The starting design is a 123-residue nanobody, modelled against a type II toxin-antitoxin mRNA interferase toxin of the RelE/StbE family, from the DPANN group.

Target: MYSFTTRSKKAEKQFYEVIKQRKGIKEKLQELQKDPHKKLDAHKLKGKLAGKWSCYLGGDIRLVYEIDNEKKEIIVCAAGSHKQSYT

Starting nanobody: EVQLVESGGGLVQPGGSLRLSCAASGFTFSDYNMSWVRQAPGKGLEWIGTIITVDFENYNPSLKSLVTISRDNSKNTLYLQMNSLRAEDTATYYCAASDGGNIGPHLDLMDYWGQGTTVTVSS

Predicted starting complex, target first:
Amino acid sequence: MYSFTTRSKKAEKQFYEVIKQRKGIKEKLQELQKDPHKKLDAHKLKGKLAGKWSCYLGGDIRLVYEIDNEKKEIIVCAAGSHKQSYT
Amino acid sequence: EVQLVESGGGLVQPGGSLRLSCAASGFTFSDYNMSWVRQAPGKGLEWIGTIITVDFENYNPSLKSLVTISRDNSKNTLYLQMNSLRAEDTATYYCAASDGGNIGPHLDLMDYWGQGTTVTVSS
Repeated sequence: MYSFTTRSKKAEKQFYEVIKQRKGIKEKLQELQKDPHKKLDAHKLKGKLAGKWSCYLGGDIRLVYEIDNEKKEIIVCAAGSHKQSYT
Repeated sequence: EVQLVESGGGLVQPGGSLRLSCAASGFTFSDYNMSWVRQAPGKGLEWIGTIITVDFENYNPSLKSLVTISRDNSKNTLYLQMNSLRAEDTATYYCAASDGGNIGPHLDLMDYWGQGTTVTVSS
């Protein structure tokens, strides 16, 4: 089962704000921790974001992340509405 | 004034279980992410896990099978349940609090720290 982490204060704040939303988001994050390659319609991104993954947290809220299989970590890069810039 | 006071440490036999408590005061407990962190003798700090504002738990993957973090907001208390203890679990155990932006593993983002409680697993 994977843990969540971040590499930037921006990503940390974005993710924390998503977690504070309605309880349905927490259950979705727990599903992702079981299988970050498949759960929540997880898919690899292309182009500038190649090497990153995206999944859907409900509504128009997305999570962009990397996977470290050795450490069992989901490294959150961005979280929030899909209308927002992903970095 | 914020206070975090750990208790429940002591000597325990290998294979035993122990529940640590962290009593919190001086802030709105339910608004804080609460973490457990340990430091074995001569070693660095090791993040155990964080219970985020509303019952979402983020664990160190290497420790997940050994520990359960819980909180009781009506008692302003954080708990750490440890099972099947081994000598390598001998450490000082700290609770820590963050009022936002910290999902757990970033120890430098924790706003308040307890003084720690010492667990010794007999060797």

The binder's CDR2 lies across the target's strand residue Phe4 and helical residues Tyr16, Ile19, Lys26 and Leu29. CDR3 meets target Phe4 to Thr6, Glu12 and Phe15, while CDR1 touches Tyr16 and the framework rests on Met1 and Ser3. All structures and binding outcomes here are computer predictions, with candidates judged by how a model scores their interface.

## Phe56 to Leu

In the binder's CDR2, Phe56 rests against target Phe4, Lys26 and Leu29. With Leu there, the candidate scores above the starting design and becomes the baseline. Leu56 keeps target Phe4 and Leu29, while binder Val54 reaches Ile19 and the Glu57 backbone bonds to Gln33. A smaller hydrophobic residue may let the loop settle closer.

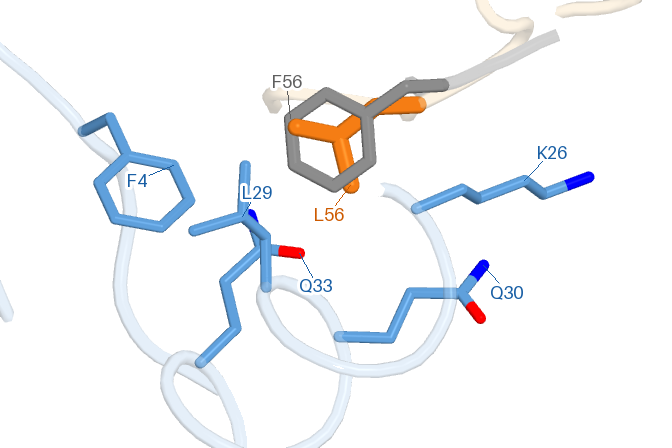
Phe56 to Leu, with the old side chain gray, the new one orange, and target Phe4, Lys26, Leu29, Gln30 and Gln33 blue. In every panel, a dashed line is a polar contact in that particular model; only those that persist from model to model count as bonds in the text.

## Asn58 to Trp

Binder Asn58 touches target Phe4 and hydrogen-bonds to its backbone. The Trp candidate scores far below the baseline, and the model cannot place it reliably. The bulky ring probably cannot reproduce the small amide's bond to the strand.

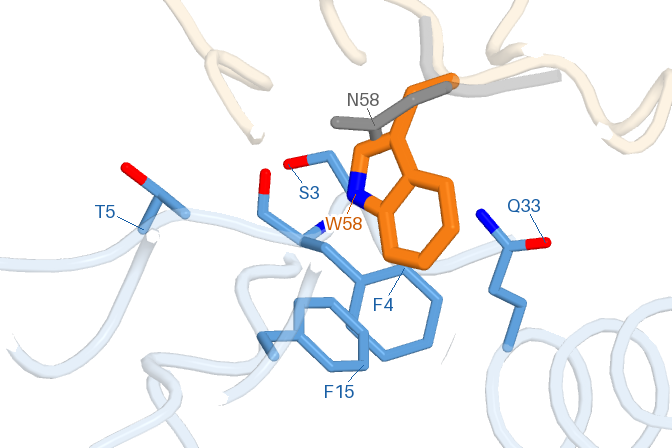
Asn58 to Trp, overlaid on the baseline pose near target Ser3, Phe4 and Thr5.

## Gly100 to Arg and Leu109 to Glu

Both CDR3 residues make only glancing contact, Gly100 with target Tyr16 and Leu109 with Lys9 and Glu12. Together the mutations score above the baseline, and both are carried forward. The contacts do not explain why: Arg100 only grazes Tyr16, Glu109 sits near the like-charged Glu12, and binder His106 loses a bond to target Thr6. Neither mutation can be credited alone.

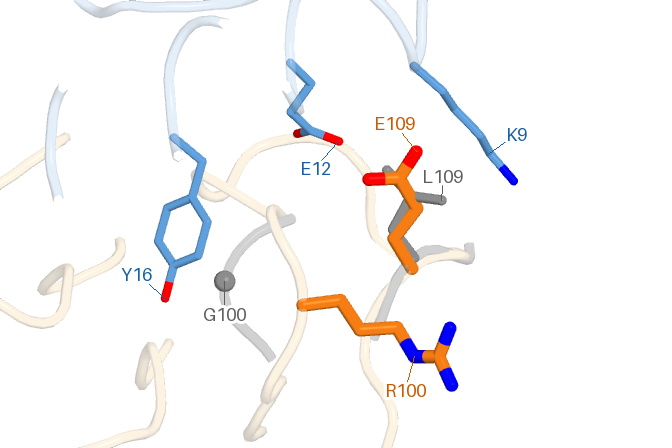
Gly100 to Arg and Leu109 to Glu, with target Lys9, Glu12 and Tyr16.

## Asp55 to Glu

Asp55 in CDR2 just brushes target Lys26. Lengthening it to Glu puts the candidate below the baseline. Its backbone now bonds to Lys26 and binder His106 regains its Thr6 bond, while framework Lys64 leaves target Met1. Extra hydrogen bonds evidently do not guarantee better predicted binding.

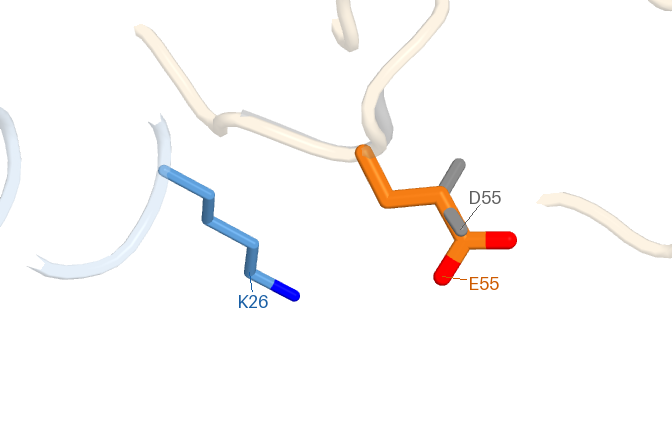
Asp55 to Glu, beside target Lys26.

## Ile103 to Pro

Ile103 in CDR3 nestles against target Phe4, Thr5 and Phe15, and its backbone bonds to Glu12. Pro scores below the baseline. It keeps that packing and adds Thr6, but the Glu12 bond disappears, as does binder His106's bond to the Thr6 backbone. Proline is rigid and lacks a backbone NH, which may unsettle the loop despite new contacts elsewhere.

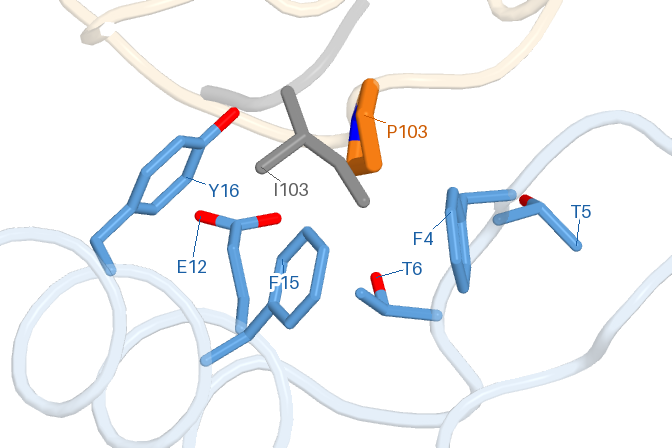
Ile103 to Pro, among target Phe4, Thr5, Thr6, Glu12 and Phe15.

## Asn33 to Tyr and Tyr59 to Phe

Asn33 in CDR1 leans on target Tyr16, while Tyr59 in CDR2 scarcely reaches Ser3. The pair scores far below the baseline and yields no dependable pose. Crowding at Tyr16 is plausible, but the mutations' effects cannot be separated.

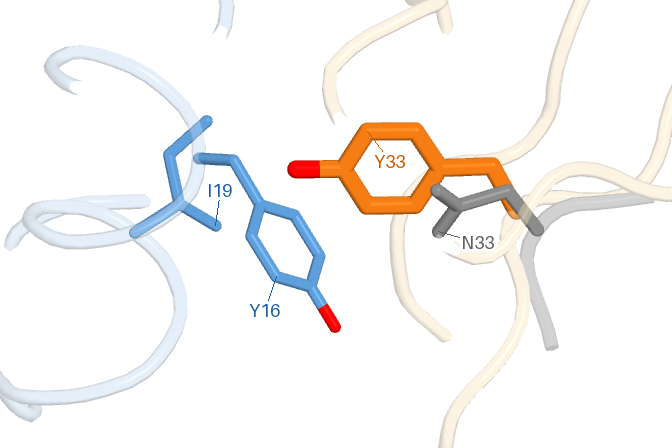
Asn33 to Tyr, with target Tyr16 and Ile19.

## Arg100 to Leu

Binder Arg100 lies at the fringe of target Tyr16. Replacing it with Leu scores below the baseline. Leu makes equally little contact, and binder Ile52 loses its packing against Tyr16, although His106 regains a bond to target Thr6. Arginine's length or polarity may suit this edge better.

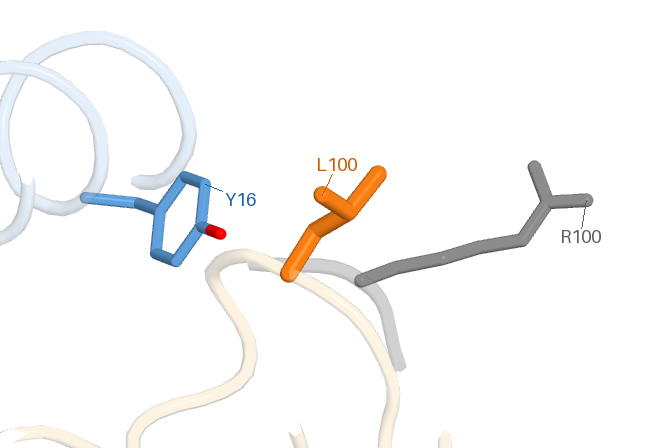
Arg100 to Leu, near target Tyr16.

## His106 to Tyr

In the baseline, His106 of CDR3 touches target Thr6 and hydrogen-bonds to both its backbone and Glu12. The score with Tyr falls far below the baseline. Tyr106 bonds to the backbone and side chain of Thr6 but merely presses against Glu12. The lost Glu12 bond or the larger ring could be responsible.

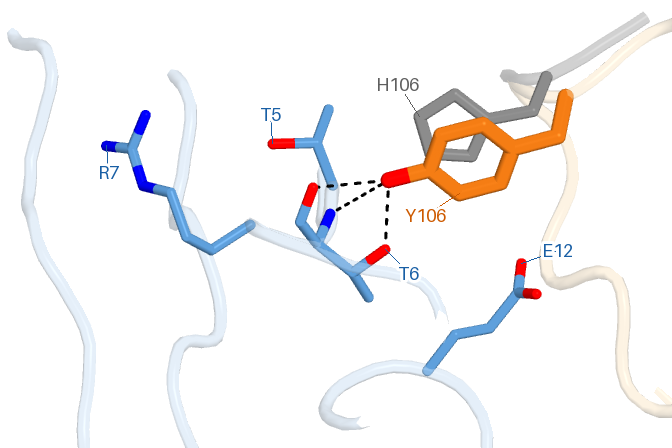
His106 to Tyr, with target Thr5, Thr6, Arg7 and Glu12.

## Ile52 to Tyr

Ile52 in CDR2 sits against target Tyr16. This candidate scores far below the baseline. The new ring hardly meets Tyr16, and in CDR3, Pro105 leaves target Thr5 and His106 loses its bond to the Thr6 backbone. Such distant losses suggest that the added bulk shifts the binder.

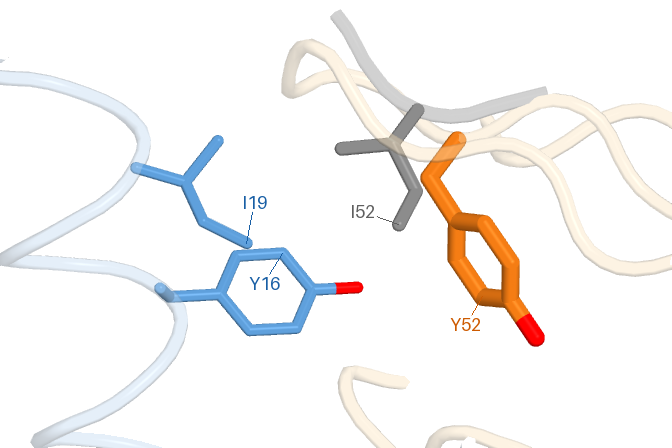
Ile52 to Tyr, beside target Tyr16 and Ile19.

## Ile103 to Glu

This mutation puts a carboxylate where binder Ile103 meets target Phe4, Thr5 and Phe15. It scores far below the baseline, with no trustworthy placement. The likely cost is stripping water from a charge to bury it among aromatic rings.

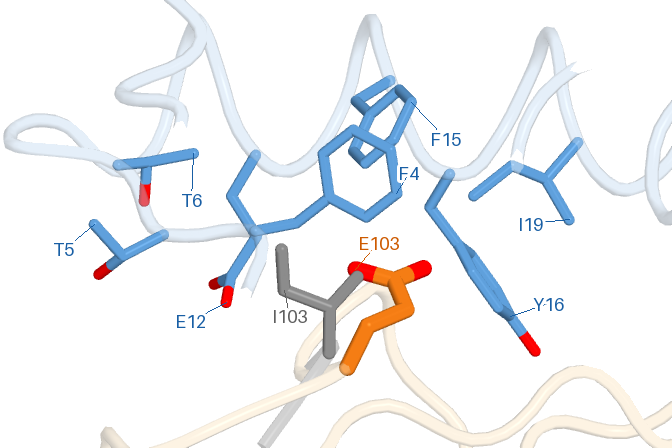
Ile103 to Glu, overlaid on the baseline pose near target Phe4, Glu12 and Phe15.

## Asn33 to Met

Binder Asn33, which contacts target Tyr16, now changes alone. Met scores far below the baseline and leaves the pose uncertain. Along with the earlier Tyr candidate, this suggests that the site prefers a small polar residue.

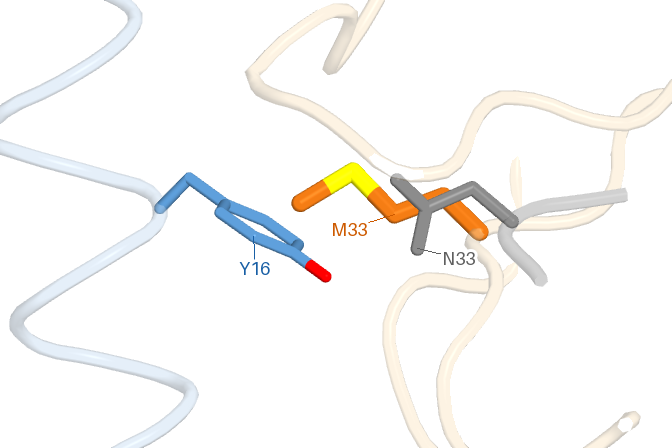
Asn33 to Met, next to target Tyr16.

## Asn58 to Val

Val replaces the binder amide that bonds to the backbone of target Phe4. The result is far below the baseline, without a reliable pose. Since compact Val and bulky Trp both fare badly, the lost hydrogen bond is a likelier cause than size alone.

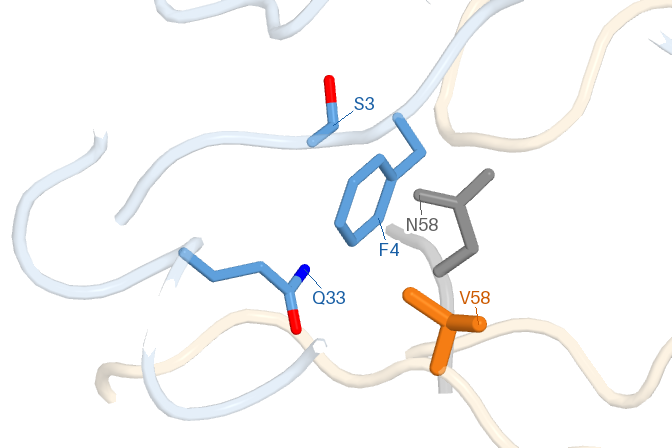
Asn58 to Val, with target Ser3, Phe4 and Gln33.

## His106 to Leu

Binder His106 bridges target Thr6 and Glu12 through hydrogen bonds. With Leu, the candidate scores far below the baseline. The new side chain cannot hydrogen-bond and only skims both residues, so this site appears to need a polar group of the proper shape.

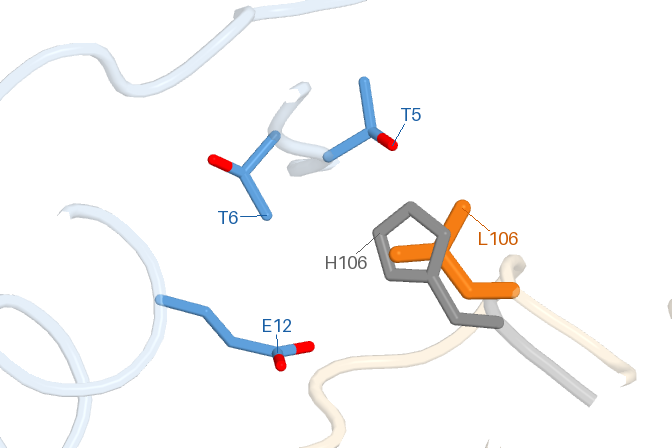
His106 to Leu, near target Thr5, Thr6 and Glu12.

## Thr53 to Phe

Thr53 in CDR2 makes faint contact with target Tyr16 and Lys20. Phe scores above the baseline and is kept. Its ring covers Tyr16, Ile19 and Lys20, probably filling a helix surface that Thr was too short to use. Nearby contacts rearrange: binder Leu56 gains target Gln30, Ile52 leaves Tyr16, Ile103 trades Phe4 for Tyr16, and the Gly104 backbone bonds to Glu12.

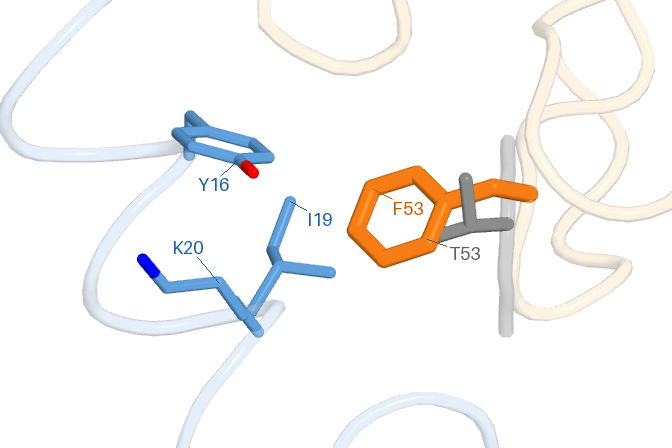
Thr53 to Phe, with target Tyr16, Ile19 and Lys20.

## Tyr59 to Gln

Binder Tyr59 has only marginal contact with target Ser3. Gln scores far below the new baseline. Its contact is just as marginal, so the interface offers no explanation; perhaps the aromatic ring supports the nanobody's own structure.

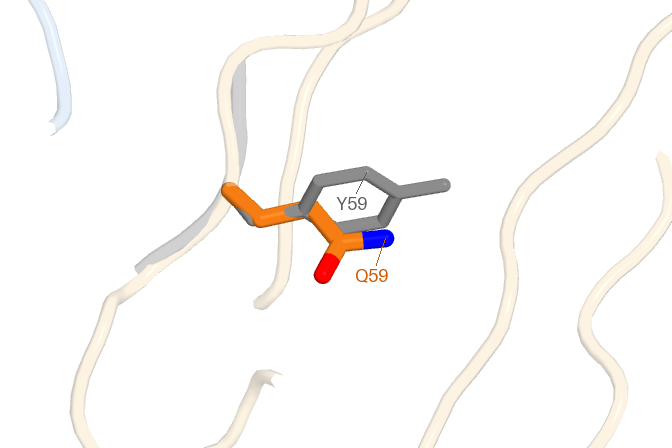
Tyr59 to Gln, with no target residue close enough to draw.

## Ile103 to Pro in the Phe53 background

Binder Ile103 now lies against target Phe15, Tyr16 and Ile19. Here Pro scores far below the baseline, and no convincing pose emerges. The penalty is larger than before, possibly because the rearranged loop depends more on isoleucine's reach or backbone freedom.

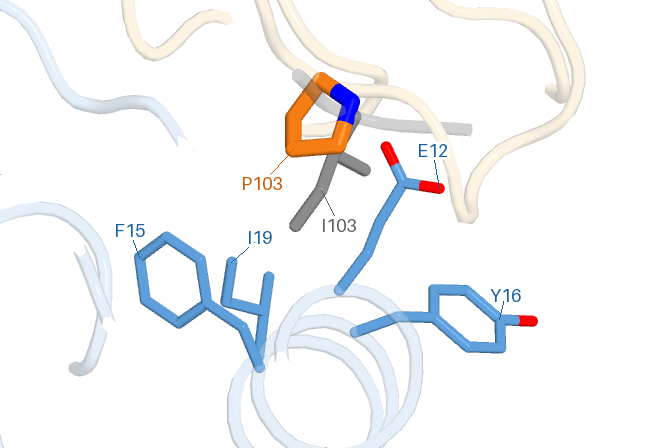
Ile103 to Pro, overlaid on the baseline pose near target Glu12, Phe15, Tyr16 and Ile19.

## Asn58 to Val and His106 to Tyr

Binder Asn58 bonds to the backbone of target Phe4, and His106 to the backbone and side chain of Thr6. Changing both scores far below the baseline, with the pose unresolved. Each mutation was already costly alone, and nothing suggests that they compensate for each other.

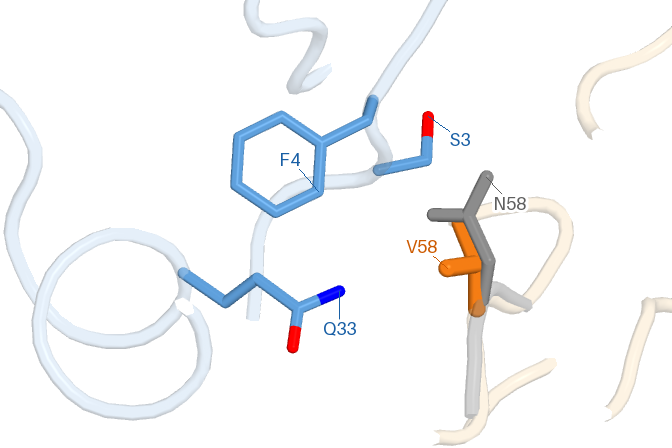
Asn58 to Val, overlaid on the baseline pose near target Ser3, Phe4 and Gln33.

## The final design and the target's preferences

The best design carries Thr53 to Phe, Phe56 to Leu, Gly100 to Arg and Leu109 to Glu. It scores far above the start, with a confidently predicted interface.

Final nanobody: EVQLVESGGGLVQPGGSLRLSCAASGFTFSDYNMSWVRQAPGKGLEWIGTIIFVDLENYNPSLKSLVTISRDNSKNTLYLQMNSLRAEDTATYYCAASDRGNIGPHLDEMDYWGQGTTVTVSS

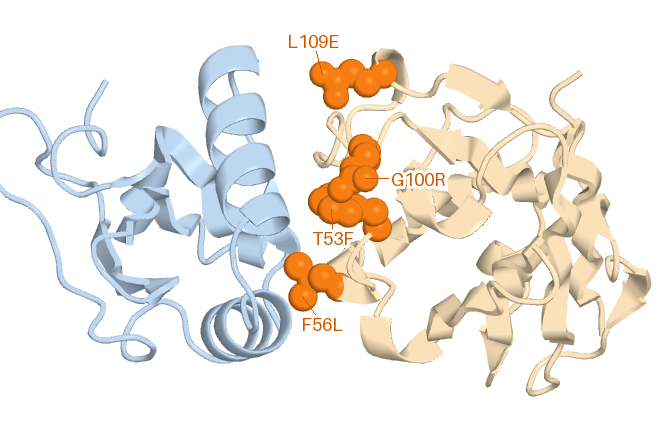
The final complex, with the target pale blue, the binder pale orange and the mutated side chains as orange spheres.

The predictions favor hydrophobic side chains sized to the target's helices. Binder Phe53 covers target Tyr16, Ile19 and Lys20, and Ile52 and Val54 also meet Ile19. Binder Ile103 lies on target Phe15, Tyr16 and Ile19, while Leu56 fits among Phe4, Lys26, Leu29 and Gln30.

Along the target's N-terminal stretch, they favor precise polar partners: binder Asn58 for the Phe4 backbone and His106 for Thr6. At binder position 100 they prefer Arg to Leu, and in the final model Arg both touches and hydrogen-bonds to target Tyr16. Binder Glu109 remains near a like charge, and its own value is untested.

The predictions argue against replacing binder Asn58 or His106 with aliphatic or larger aromatic residues, enlarging Asn33 or Ile52, and putting Pro or Glu at position 103. They also favor keeping Tyr59 over Gln, even though it hardly meets the target.